The target is a bacterial aspartate kinase, possibly a single domain of it: MRCSPALTLHVLAERLAVCRLPGWRPLPDWVDLTDRLVSVTRCGDELSIVCAETRVPVAAAEDSALEVVPGWRALRVVGPLDFALIGILADLASRLAAAEVSLFALSTFDTDLILVREGDLGRAVAALEHAHTVLHAGV

The starting binder is an antibody Fv: VH: QVQLVESGGGVVQPGRSLRLSCAASGFTLRDSGLHWVRQAPGKGLEWVAVILYDNDWKRYADSVRGRFTISRDNSKNTLFLQVTSLRAEDTAVYYCAKLKNSGSIYIAYWGQGTPVTVSS VL: DIQMTQSPSTLSASVGDRVTITCRASQSVKNNLAWYQQKPGKAPKLLIYKNTNLQSGVPSRFSGSGSGTEFTLTISSLQPDDFATYYCQQVYLHFTFGQGTKVDIK

This is the structural model for those sequences.
């Protein structure tokens, strides 16, 4: 019998935006890779960006190729996680699905981050607290 | 024809709250960016807040962040500004404003304004 | 927020004069700038958007120039209808107005 480990997650204070550009577009100059949390993924026809919501200039609304979904909050799994661990993301995703919370997942070398819409944060935390410790960490 | 009509202003004491409303007609609120802009007596224009498009992308001026909340009800074609912890420096005429067209960020339509006076 | 500073704060001019108003940003806003005209008791009117584009219905004597951190509104030959207060606004990162320039009759 195998159980997923109990995790600790930190709720990050920063509001994030999830952005999309066509895959051939250069990285916008408003994306600052020195920020505490930034993710850039180029995959086929897509350039996907996660950054602080305040980084996205309002002038970006005039770029018809840019799609912006604001209002995300991140829960970061305290790591580093051993690559041999199994079912970490599956456990988190299953609990959020049962609570009817949509997620956007990011994985890094050390850990996983789960992004949820701001309005879903309370439900997300409640769902995860059944098995995990969830702390509200300052930025 | 685009029309914007503000309401909900008045005289209030410091520390109190108000909810400003802007009734919109002649366009679909969901498809536009909408602003609140204020002007203190004898002073210049000060941008307050914006709500963009149907994903409720919101931004606030530093002077009001944490105290003011912009929102809208697309079914009633109405924009709101919840103003809390009011201070004397919040005394102004508050304008509701609409962007030029879909995909623009430039204000082209303004309401008549609703006055807010914060005094003890 | 990006600070926007207009100069002069007030100017006096006669009908027919060439008038220039300068707007400076604390950091680059590229070409994301607007100019507005406001008369007493009225809501502002958009004159110029994206730095150089004339809004529909605005007379061609109005023009915008500059880029980055320095911008100029020019009225080539001042008319009686042009005595008003003028505001620049950056629309790059947030939305910030300059403090205004009042154009008075000399």
């Amino acid at each position: 019998m195998r159980c997923s480990p109990a995790l600790t997650l930190h709720v990050l204070a920063e509001r994030l935006a999830v952005c999309r550009l066509p895959g051939w577009r250069p990285l916008p100059d408003w994306v600052d890779l020195t920020d505490r949390l930034v993710s850039v993924t180029r995959c086929g026809d897509e350039l996907s960006i996660v950054c602080a919501e305040t980084r996205v200039p309002v002038a970006a609304a005039e770029d018809s190729a840019l799609e912006v979904v604001p209002g995300w909050r991140a829960l970061r799994v305290v790591g580093p996680l051993d690559f041999a661990l199994i079912g970490i993301l599956a456990d988190l995703a299953s609990r959020l699905a049962a609570a009817e919370v949509s997620l956007f997942a990011l994985s890094t070398f050390d850990t996983d981050l789960i992004l949820v819409r701001e309005g879903d944060l309370g439900r997300a935390v409640a769902a995860l607290e059944h098995a995990h410790t969830v702390l509200h960490a300052g930025v | 024809q685009v029309q914007l009509v503000e309401s909900g202003g008045g005289v209030v004491q410091p520390g109190r709250s108000l909810r400003l409303s802007c009734a919109a007609s002649g366009f679909t609120l969901r498809d536009s960016g909408l602003h609140w802009v204020r002007q203190a007596p004898g002073k210049g224009l000060e941008w307050v807040a914006v709500i963009l498009y149907d994903n409720d992308w919101k931004r606030y001026a530093d002077s009001v962040r944490g105290r003011f909340t912009i929102s809208r009800d697309n079914s009633k074609n109405t924009l709101f500004l919840q103003v809390t912890s009011l201070r004397a420096e919040d005394t102004a005429v508050y304008y509701c404003a609409k962007l030029k067209n879909s995909g623009s960020i430039y204000i082209a339509y303004w309401g008549q304004g609703t006055p807010v006076t914060v005094s003890s | 927020d990006i600070q926007m500073t207009q100069s002069p704060s007030t100017l006096s001019a006669s009908v027919g004069d060439r008038v220039t108003i300068t707007c400076r940003a604390s950091q680059s806003v590229k070409n994301n700038l607007a100019w507005y005209q406001q008369k007493p008791g009225k809501a502002p009117k958009l004159l110029i958007y994206k730095n150089t584009n004339l809004q529909s219905g605005v007379p061609s004597r109005f023009s915008g120039s500059g880029s980055g951190t320095e911008f100029t509104l020019t009225i080539s030959s001042l008319q009686p209808d042009d005595f008003a207060t003028y505001y620049c606004q950056q629309v790059y990162l947030h939305f910030t107005f300059g403090q205004g320039t009042k154009v008075d009759i000399k």

Residues are numbered sequentially along each chain, not by an antibody scheme. The structures and binding effects described here are all inferred by computation, and none has been measured.

The site centres on target residues E53 to E62, a partly helical stretch with a nonpolar middle and a glutamate at each end. VL Y92 and L93 lie against target P57 and hydrogen bond, backbone to backbone, with the V58–A59 segment, while VL F95 rests on V58. VH R59 and W57 meet the start of the stretch, and VH Y53, I105 and Y106 cover its other end. To either side, VH N55 and W57 reach a target strand at V68 and P70, and VL K30 forms a salt bridge with target D29. Each variant is compared with the template, the best design so far, which at first is the starting Fv.

The first variant combines G to S at VH position 103 with Y to E at VL position 92. Predicted binding is reduced. In the template, VH G103 only grazes target A61 and E62, whereas VL Y92 lies against P57. The variant has no reliably modelled pose. Trading a ring for a negative charge near target D29 is a plausible cost, but the two mutations cannot be judged separately.

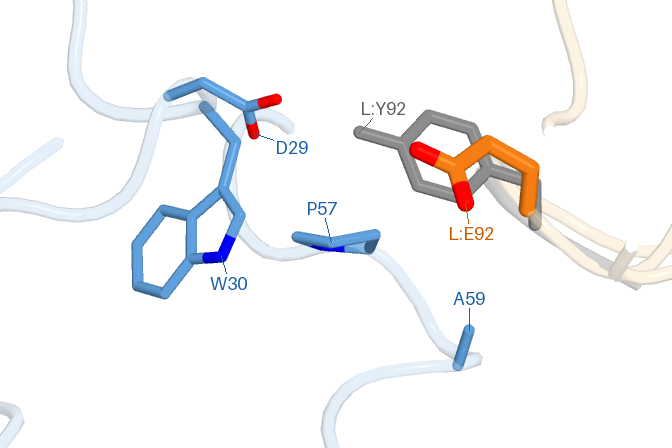
Y to E at VL position 92, laid onto the template's pose, with the old side chain gray, the new one orange and target D29, W30, P57 and A59 blue. Each close-up shows one of several predicted models, with close polar atoms joined by dashes; the description keeps to bonds found in a majority of the models.

Y to N at VH position 106, together with H to F at VL position 94, is predicted to destabilize the complex. VH Y106 leans on target E62, and VL H94 just brushes V58. The new contacts are uncertain, though asparagine offers much less surface than tyrosine to lay along a glutamate side chain.

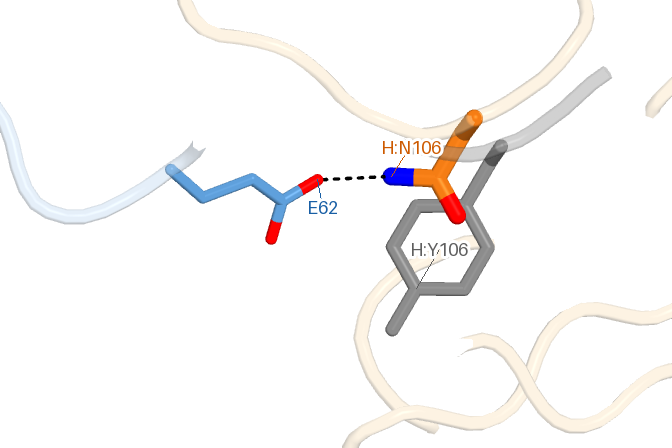
Y to N at VH position 106, beside target E62.

With R to S at VH position 59, S to T at VH position 104 and L to I at VL position 93, the Fv is predicted to bind more weakly. VH R59 hydrogen bonds to the backbone of target E53 and V56 and touches V58, a reach that serine is unlikely to match. VH S104 hardly meets target E62, while isoleucine moves the branch point of the VL side chain beside P57. Without a dependable pose, the loss cannot be traced to any one change.

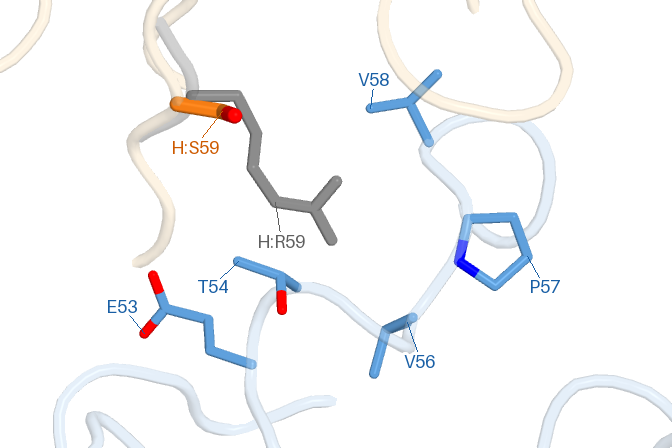
R to S at VH position 59, laid onto the template's pose, with target E53, V56 and V58.

The next variant carries R to H at VH position 59 and Y to I at VL position 92, and its predicted binding is reduced. Its placement on the target is unresolved. Histidine can donate a hydrogen bond but may fall short of the target backbone that arginine reaches, and isoleucine lacks the flat face that tyrosine can offer target P57.

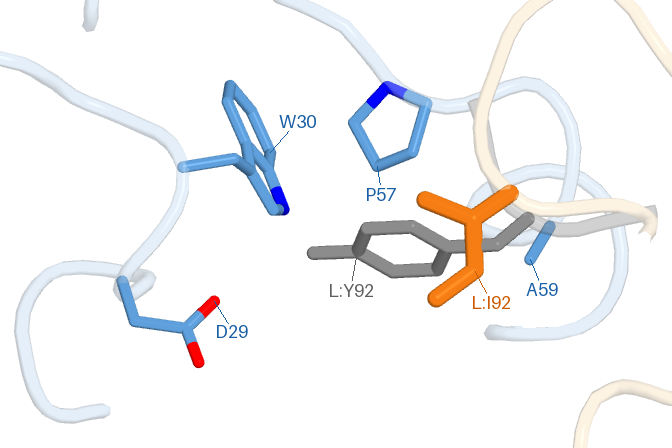
Y to I at VL position 92, laid onto the template's pose, with target W30, P57 and A59.

A single mutation, L to Y at VH position 52, is predicted to destabilize the complex. This CDR-H2 leucine has no lasting contact with the target, and the variant cannot be placed with confidence, so contacts do not explain the result. The added bulk or the hydroxyl may be hard to accommodate.

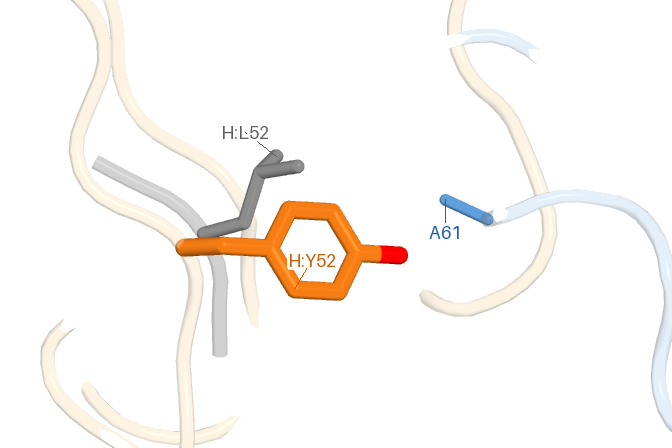
L to Y at VH position 52, laid onto the template's pose, near target A61.

Changing L to R at VL position 93 reduces predicted binding. The leucine sits against target P57, and its backbone pairs with that of V58. Where the arginine would lie is unclear, but a charged group is costly to shield from water and probably suits this nonpolar patch poorly.

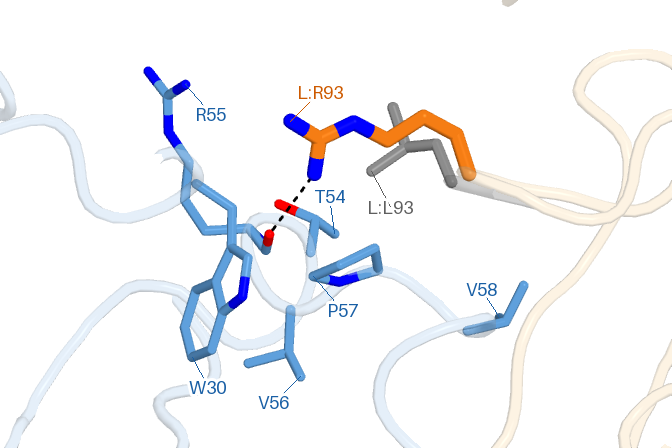
L to R at VL position 93, with target W30 and T54 to V58.

The variant with F to Y at VL position 95 is predicted to bind more weakly. VL F95 rests on target V58, and the only addition is a hydroxyl. No trustworthy pose emerges, but a valine side chain offers no hydrogen-bond partner, so the hydroxyl may lose its water and gain nothing in return.

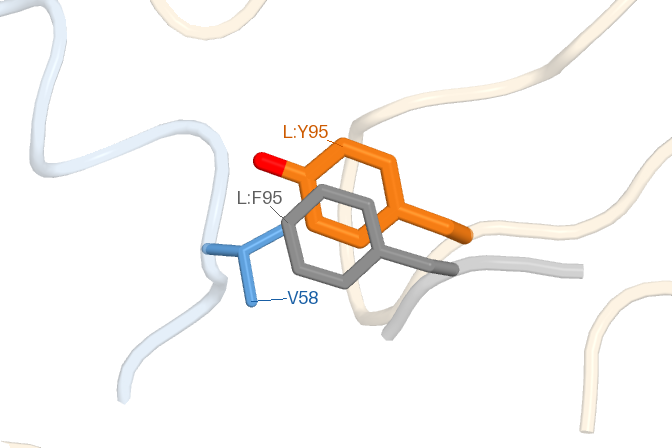
F to Y at VL position 95, beside target V58.

Pairing N to L at VH position 55 with N to I at VL position 32 reduces predicted binding. VH N55 hydrogen bonds to the backbone of target V68 and touches P70, while VL N32 only skims A59. Leucine is similar in size to asparagine, but its side chain cannot hydrogen bond. That explanation is tentative, given the second mutation and an uncertain pose.

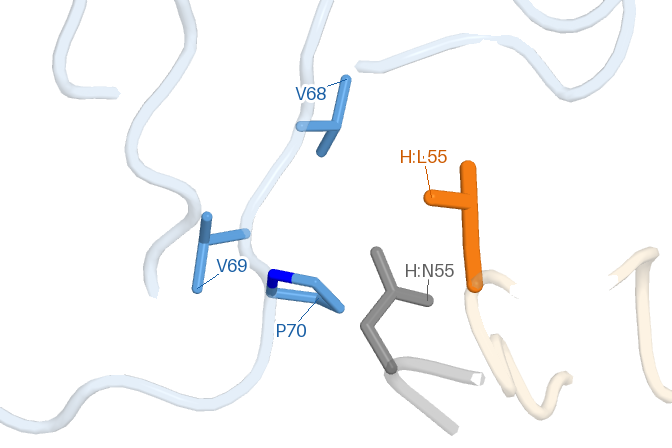
N to L at VH position 55, with target V68, V69 and P70.

Y to F at VH position 106, made alone, is predicted to destabilize the complex. The ring that meets target E62 in the template is kept, and only its hydroxyl goes. This suggests that the hydroxyl is useful, although the template's contacts do not show why and the variant's are unresolved. The starting Fv remains the template.

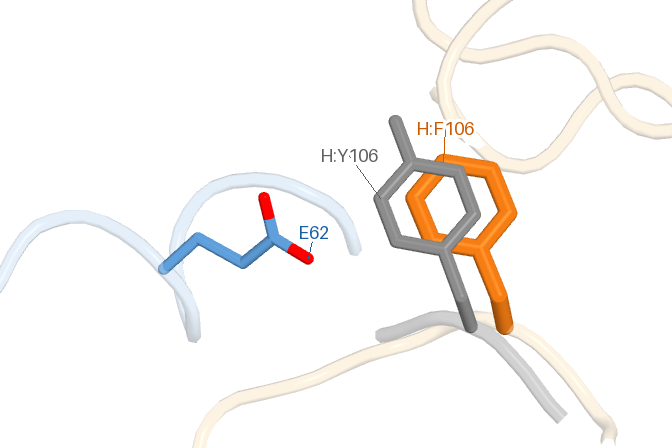
Y to F at VH position 106, beside target E62.

Y to W at VL position 92 is predicted to stabilize the complex, and this variant becomes the template. Tryptophan keeps the contact with target P57 and the backbone hydrogen bonds to V58 and A59, and adds packing against W30 and A59. A broad aromatic face seems to suit this spot, which also fits the results of the variants carrying glutamate or isoleucine here. Elsewhere, VH D56 gains a salt bridge to target R117, while VH N55 loses its hold on V68 and P70. A mutation in one chain can thus shift contacts in the other.

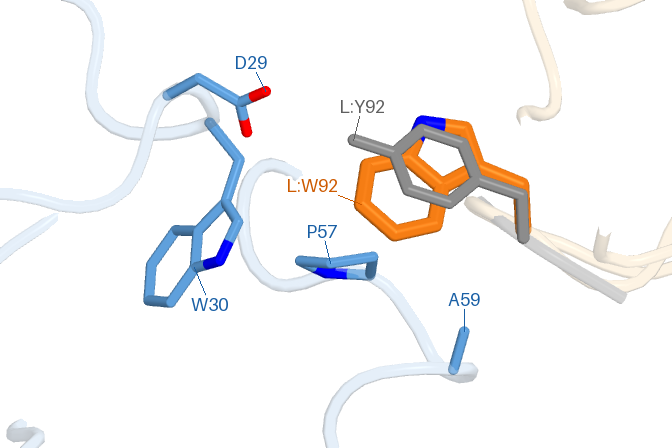
Y to W at VL position 92, with target D29, W30, P57 and A59.

Adding I to V at VH position 105 and L to M at VL position 93 improves predicted binding, and both are carried forward. VH V105 meets target A59 and E62 as isoleucine does, and VL M93 keeps the P57 contact and the backbone bond to V58. With the same partners before and after, the contacts leave the gain unexplained. A smaller valine or a flexible, unbranched methionine may simply fit with less strain.

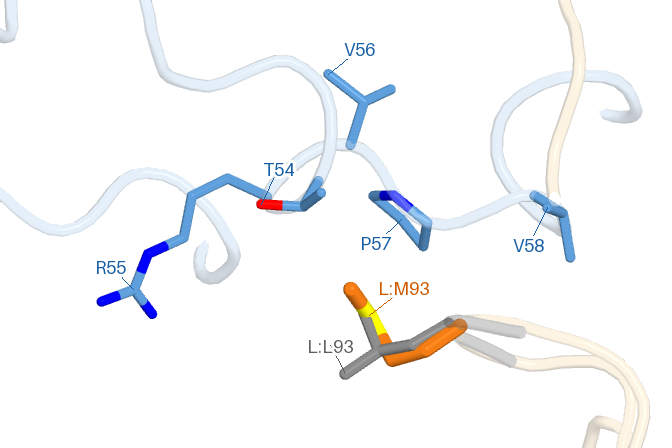
L to M at VL position 93, with target T54 to V58.

Three VH mutations come next: L to F at position 52, D to K at position 54 and G to N at position 103. The variant is predicted to bind more tightly and becomes the template. Positions 52 and 54 previously had no steady target contact, but F52 now nestles against target V58 and A61, and K54 forms a salt bridge with E67. VH N103 stays peripheral, brushing target S64 as well as A61 and E62. Nearby, VH N55 gains contact with target V69, and VH W57 with A61.

Both the nonpolar packing and the charge pairing make chemical sense, though neither is tested alone. The contrast with tyrosine at position 52 could reflect its hydroxyl, but the surrounding sequence also differs.

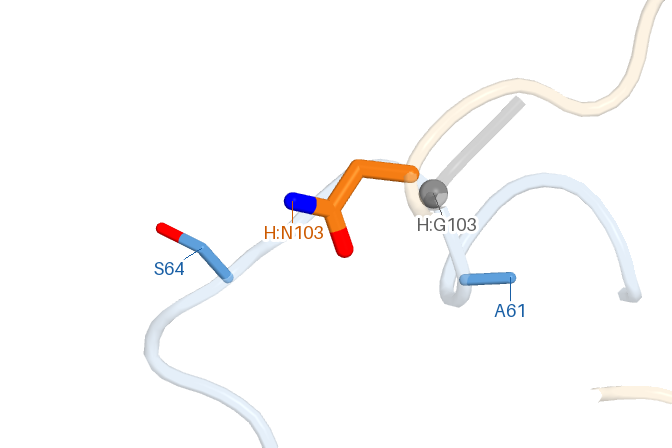
G to N at VH position 103, with target A61 and S64.

K to R at VH position 58 with V to Q at VH position 105 is predicted to destabilize the complex greatly. Position 58 only grazes target E53 with either residue. VH Q105 gives up valine's contacts with target A59 and E62 and meets V58 instead. The VH K54 salt bridge also disappears, as does the packing of VH F52 on target A61 and of VH N55 on V69. The longer, polar glutamine may displace its neighbours, although a role for the arginine cannot be excluded.

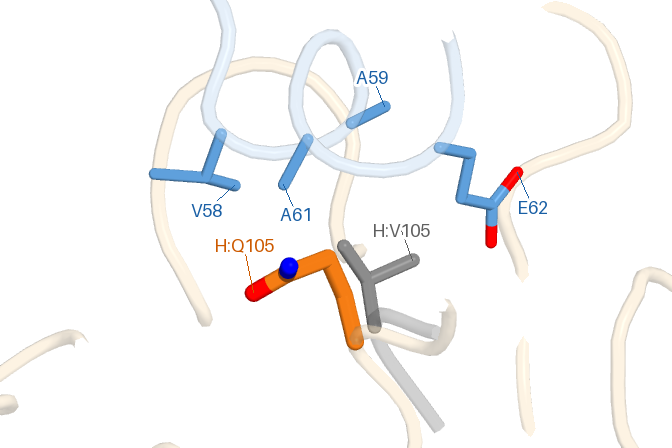
V to Q at VH position 105, with target V58, A59, A61 and E62.

On the same template, S to Y at VH position 32 and N to S at VH position 55 reduce predicted binding. Neither residue at position 32 engages the target steadily. In this template VH N55 again hydrogen bonds to the backbone of target V68, besides touching V69, whereas the shorter serine only brushes V68 and P70. VH K54 also loses target E67 and VH W57 loses A61, suggesting that CDR-H2 sits less snugly.

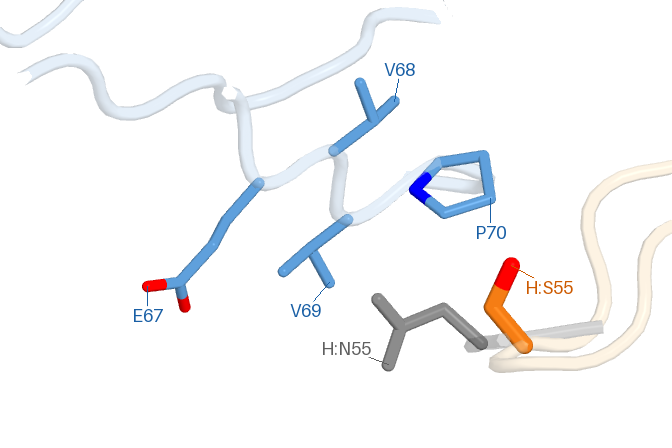
N to S at VH position 55, with target E67 to P70.

A variant with N to L at VH position 55 and N to K at VH position 103 is predicted to bind more weakly. Leucine touches target V68 but makes no hydrogen bond, and lysine stays at the fringe near A61 and E62. The salt bridge from VH K54 is lost, along with the contacts of VH W57 with target A61 and V68. Nonpolar contact at position 55 appears to be a poor substitute for a bond to the strand's backbone.

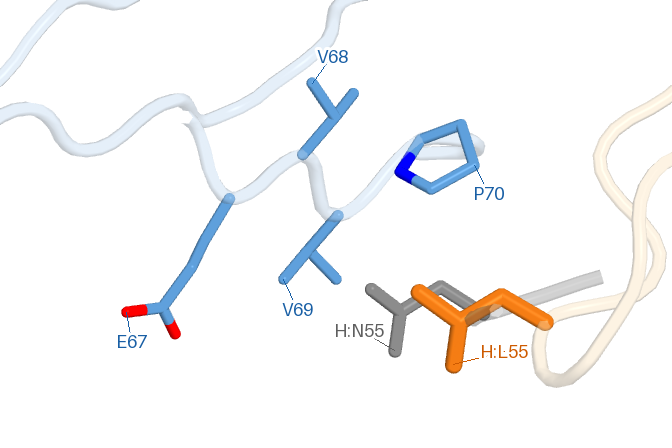
N to L at VH position 55, with target E67 to P70.

When N to S at VH position 55 is combined with M to V at VL position 93, predicted binding is sharply reduced. VH S55 has no steady target contact, and the neighbouring K54 again loses target E67. VL M93 lies along target R55 and P57 in the template, whereas the short, branched valine barely reaches V58. The drop is larger than for the other variant with VH S55, which hints that valine adds a cost of its own.

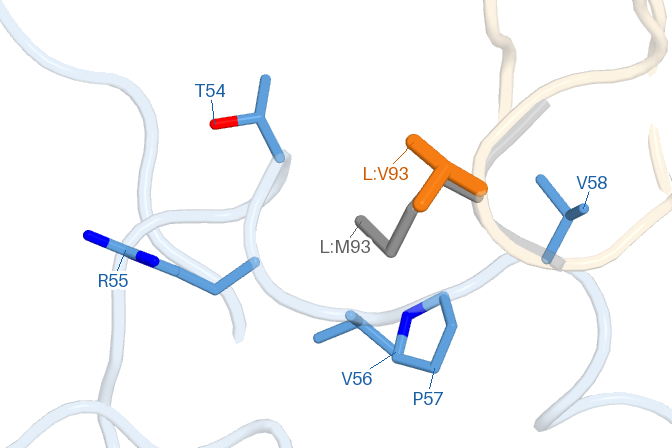
M to V at VL position 93, with target T54 to V58.

The best design overall carries VH F52, K54, N103 and V105 with VL W92 and M93: VH: QVQLVESGGGVVQPGRSLRLSCAASGFTLRDSGLHWVRQAPGKGLEWVAVIFYKNDWKRYADSVRGRFTISRDNSKNTLFLQVTSLRAEDTAVYYCAKLKNSNSVYIAYWGQGTPVTVSS VL: DIQMTQSPSTLSASVGDRVTITCRASQSVKNNLAWYQQKPGKAPKLLIYKNTNLQSGVPSRFSGSGSGTEFTLTISSLQPDDFATYYCQQVWMHFTFGQGTKVDIK

It is predicted to bind far more tightly than the starting Fv, and its interface is modelled with confidence.

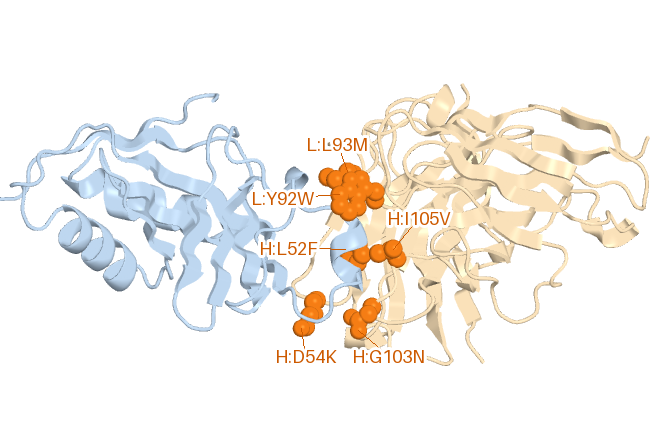
The whole final complex, with the target pale blue, the binder pale orange and the side chains that differ from the start as orange spheres.

For this target, the predictions favor a close nonpolar cover over P57, V58, A59 and A61. VL supplies a broad aromatic ring at position 92, a flexible methionine at 93 and phenylalanine at 95. VH supplies phenylalanine at 52, tryptophan at 57 and a compact nonpolar side chain at 105. Hydrogen bonds to the target backbone frame this core, coming from the long arginine at VH 59, the asparagine at VH 55 and the backbone of VL 92. Around the rim, lysines meet the target's acidic residues: VH K54 pairs with E67, VL K30 with D29 and VL K50 with E62.

Single mutations argue against arginine at VL 93, tyrosine at VL 95 or VH 52, and removing the hydroxyl of VH Y106. Combined mutations argue, less directly, against shortening VH R59, replacing VH N55, losing the ring at VL 92, or placing glutamine at VH 105 or valine at VL 93. Overall, the predictions favor keeping the centre nonpolar, the backbone hydrogen bonds intact and positive charges at the acidic edges.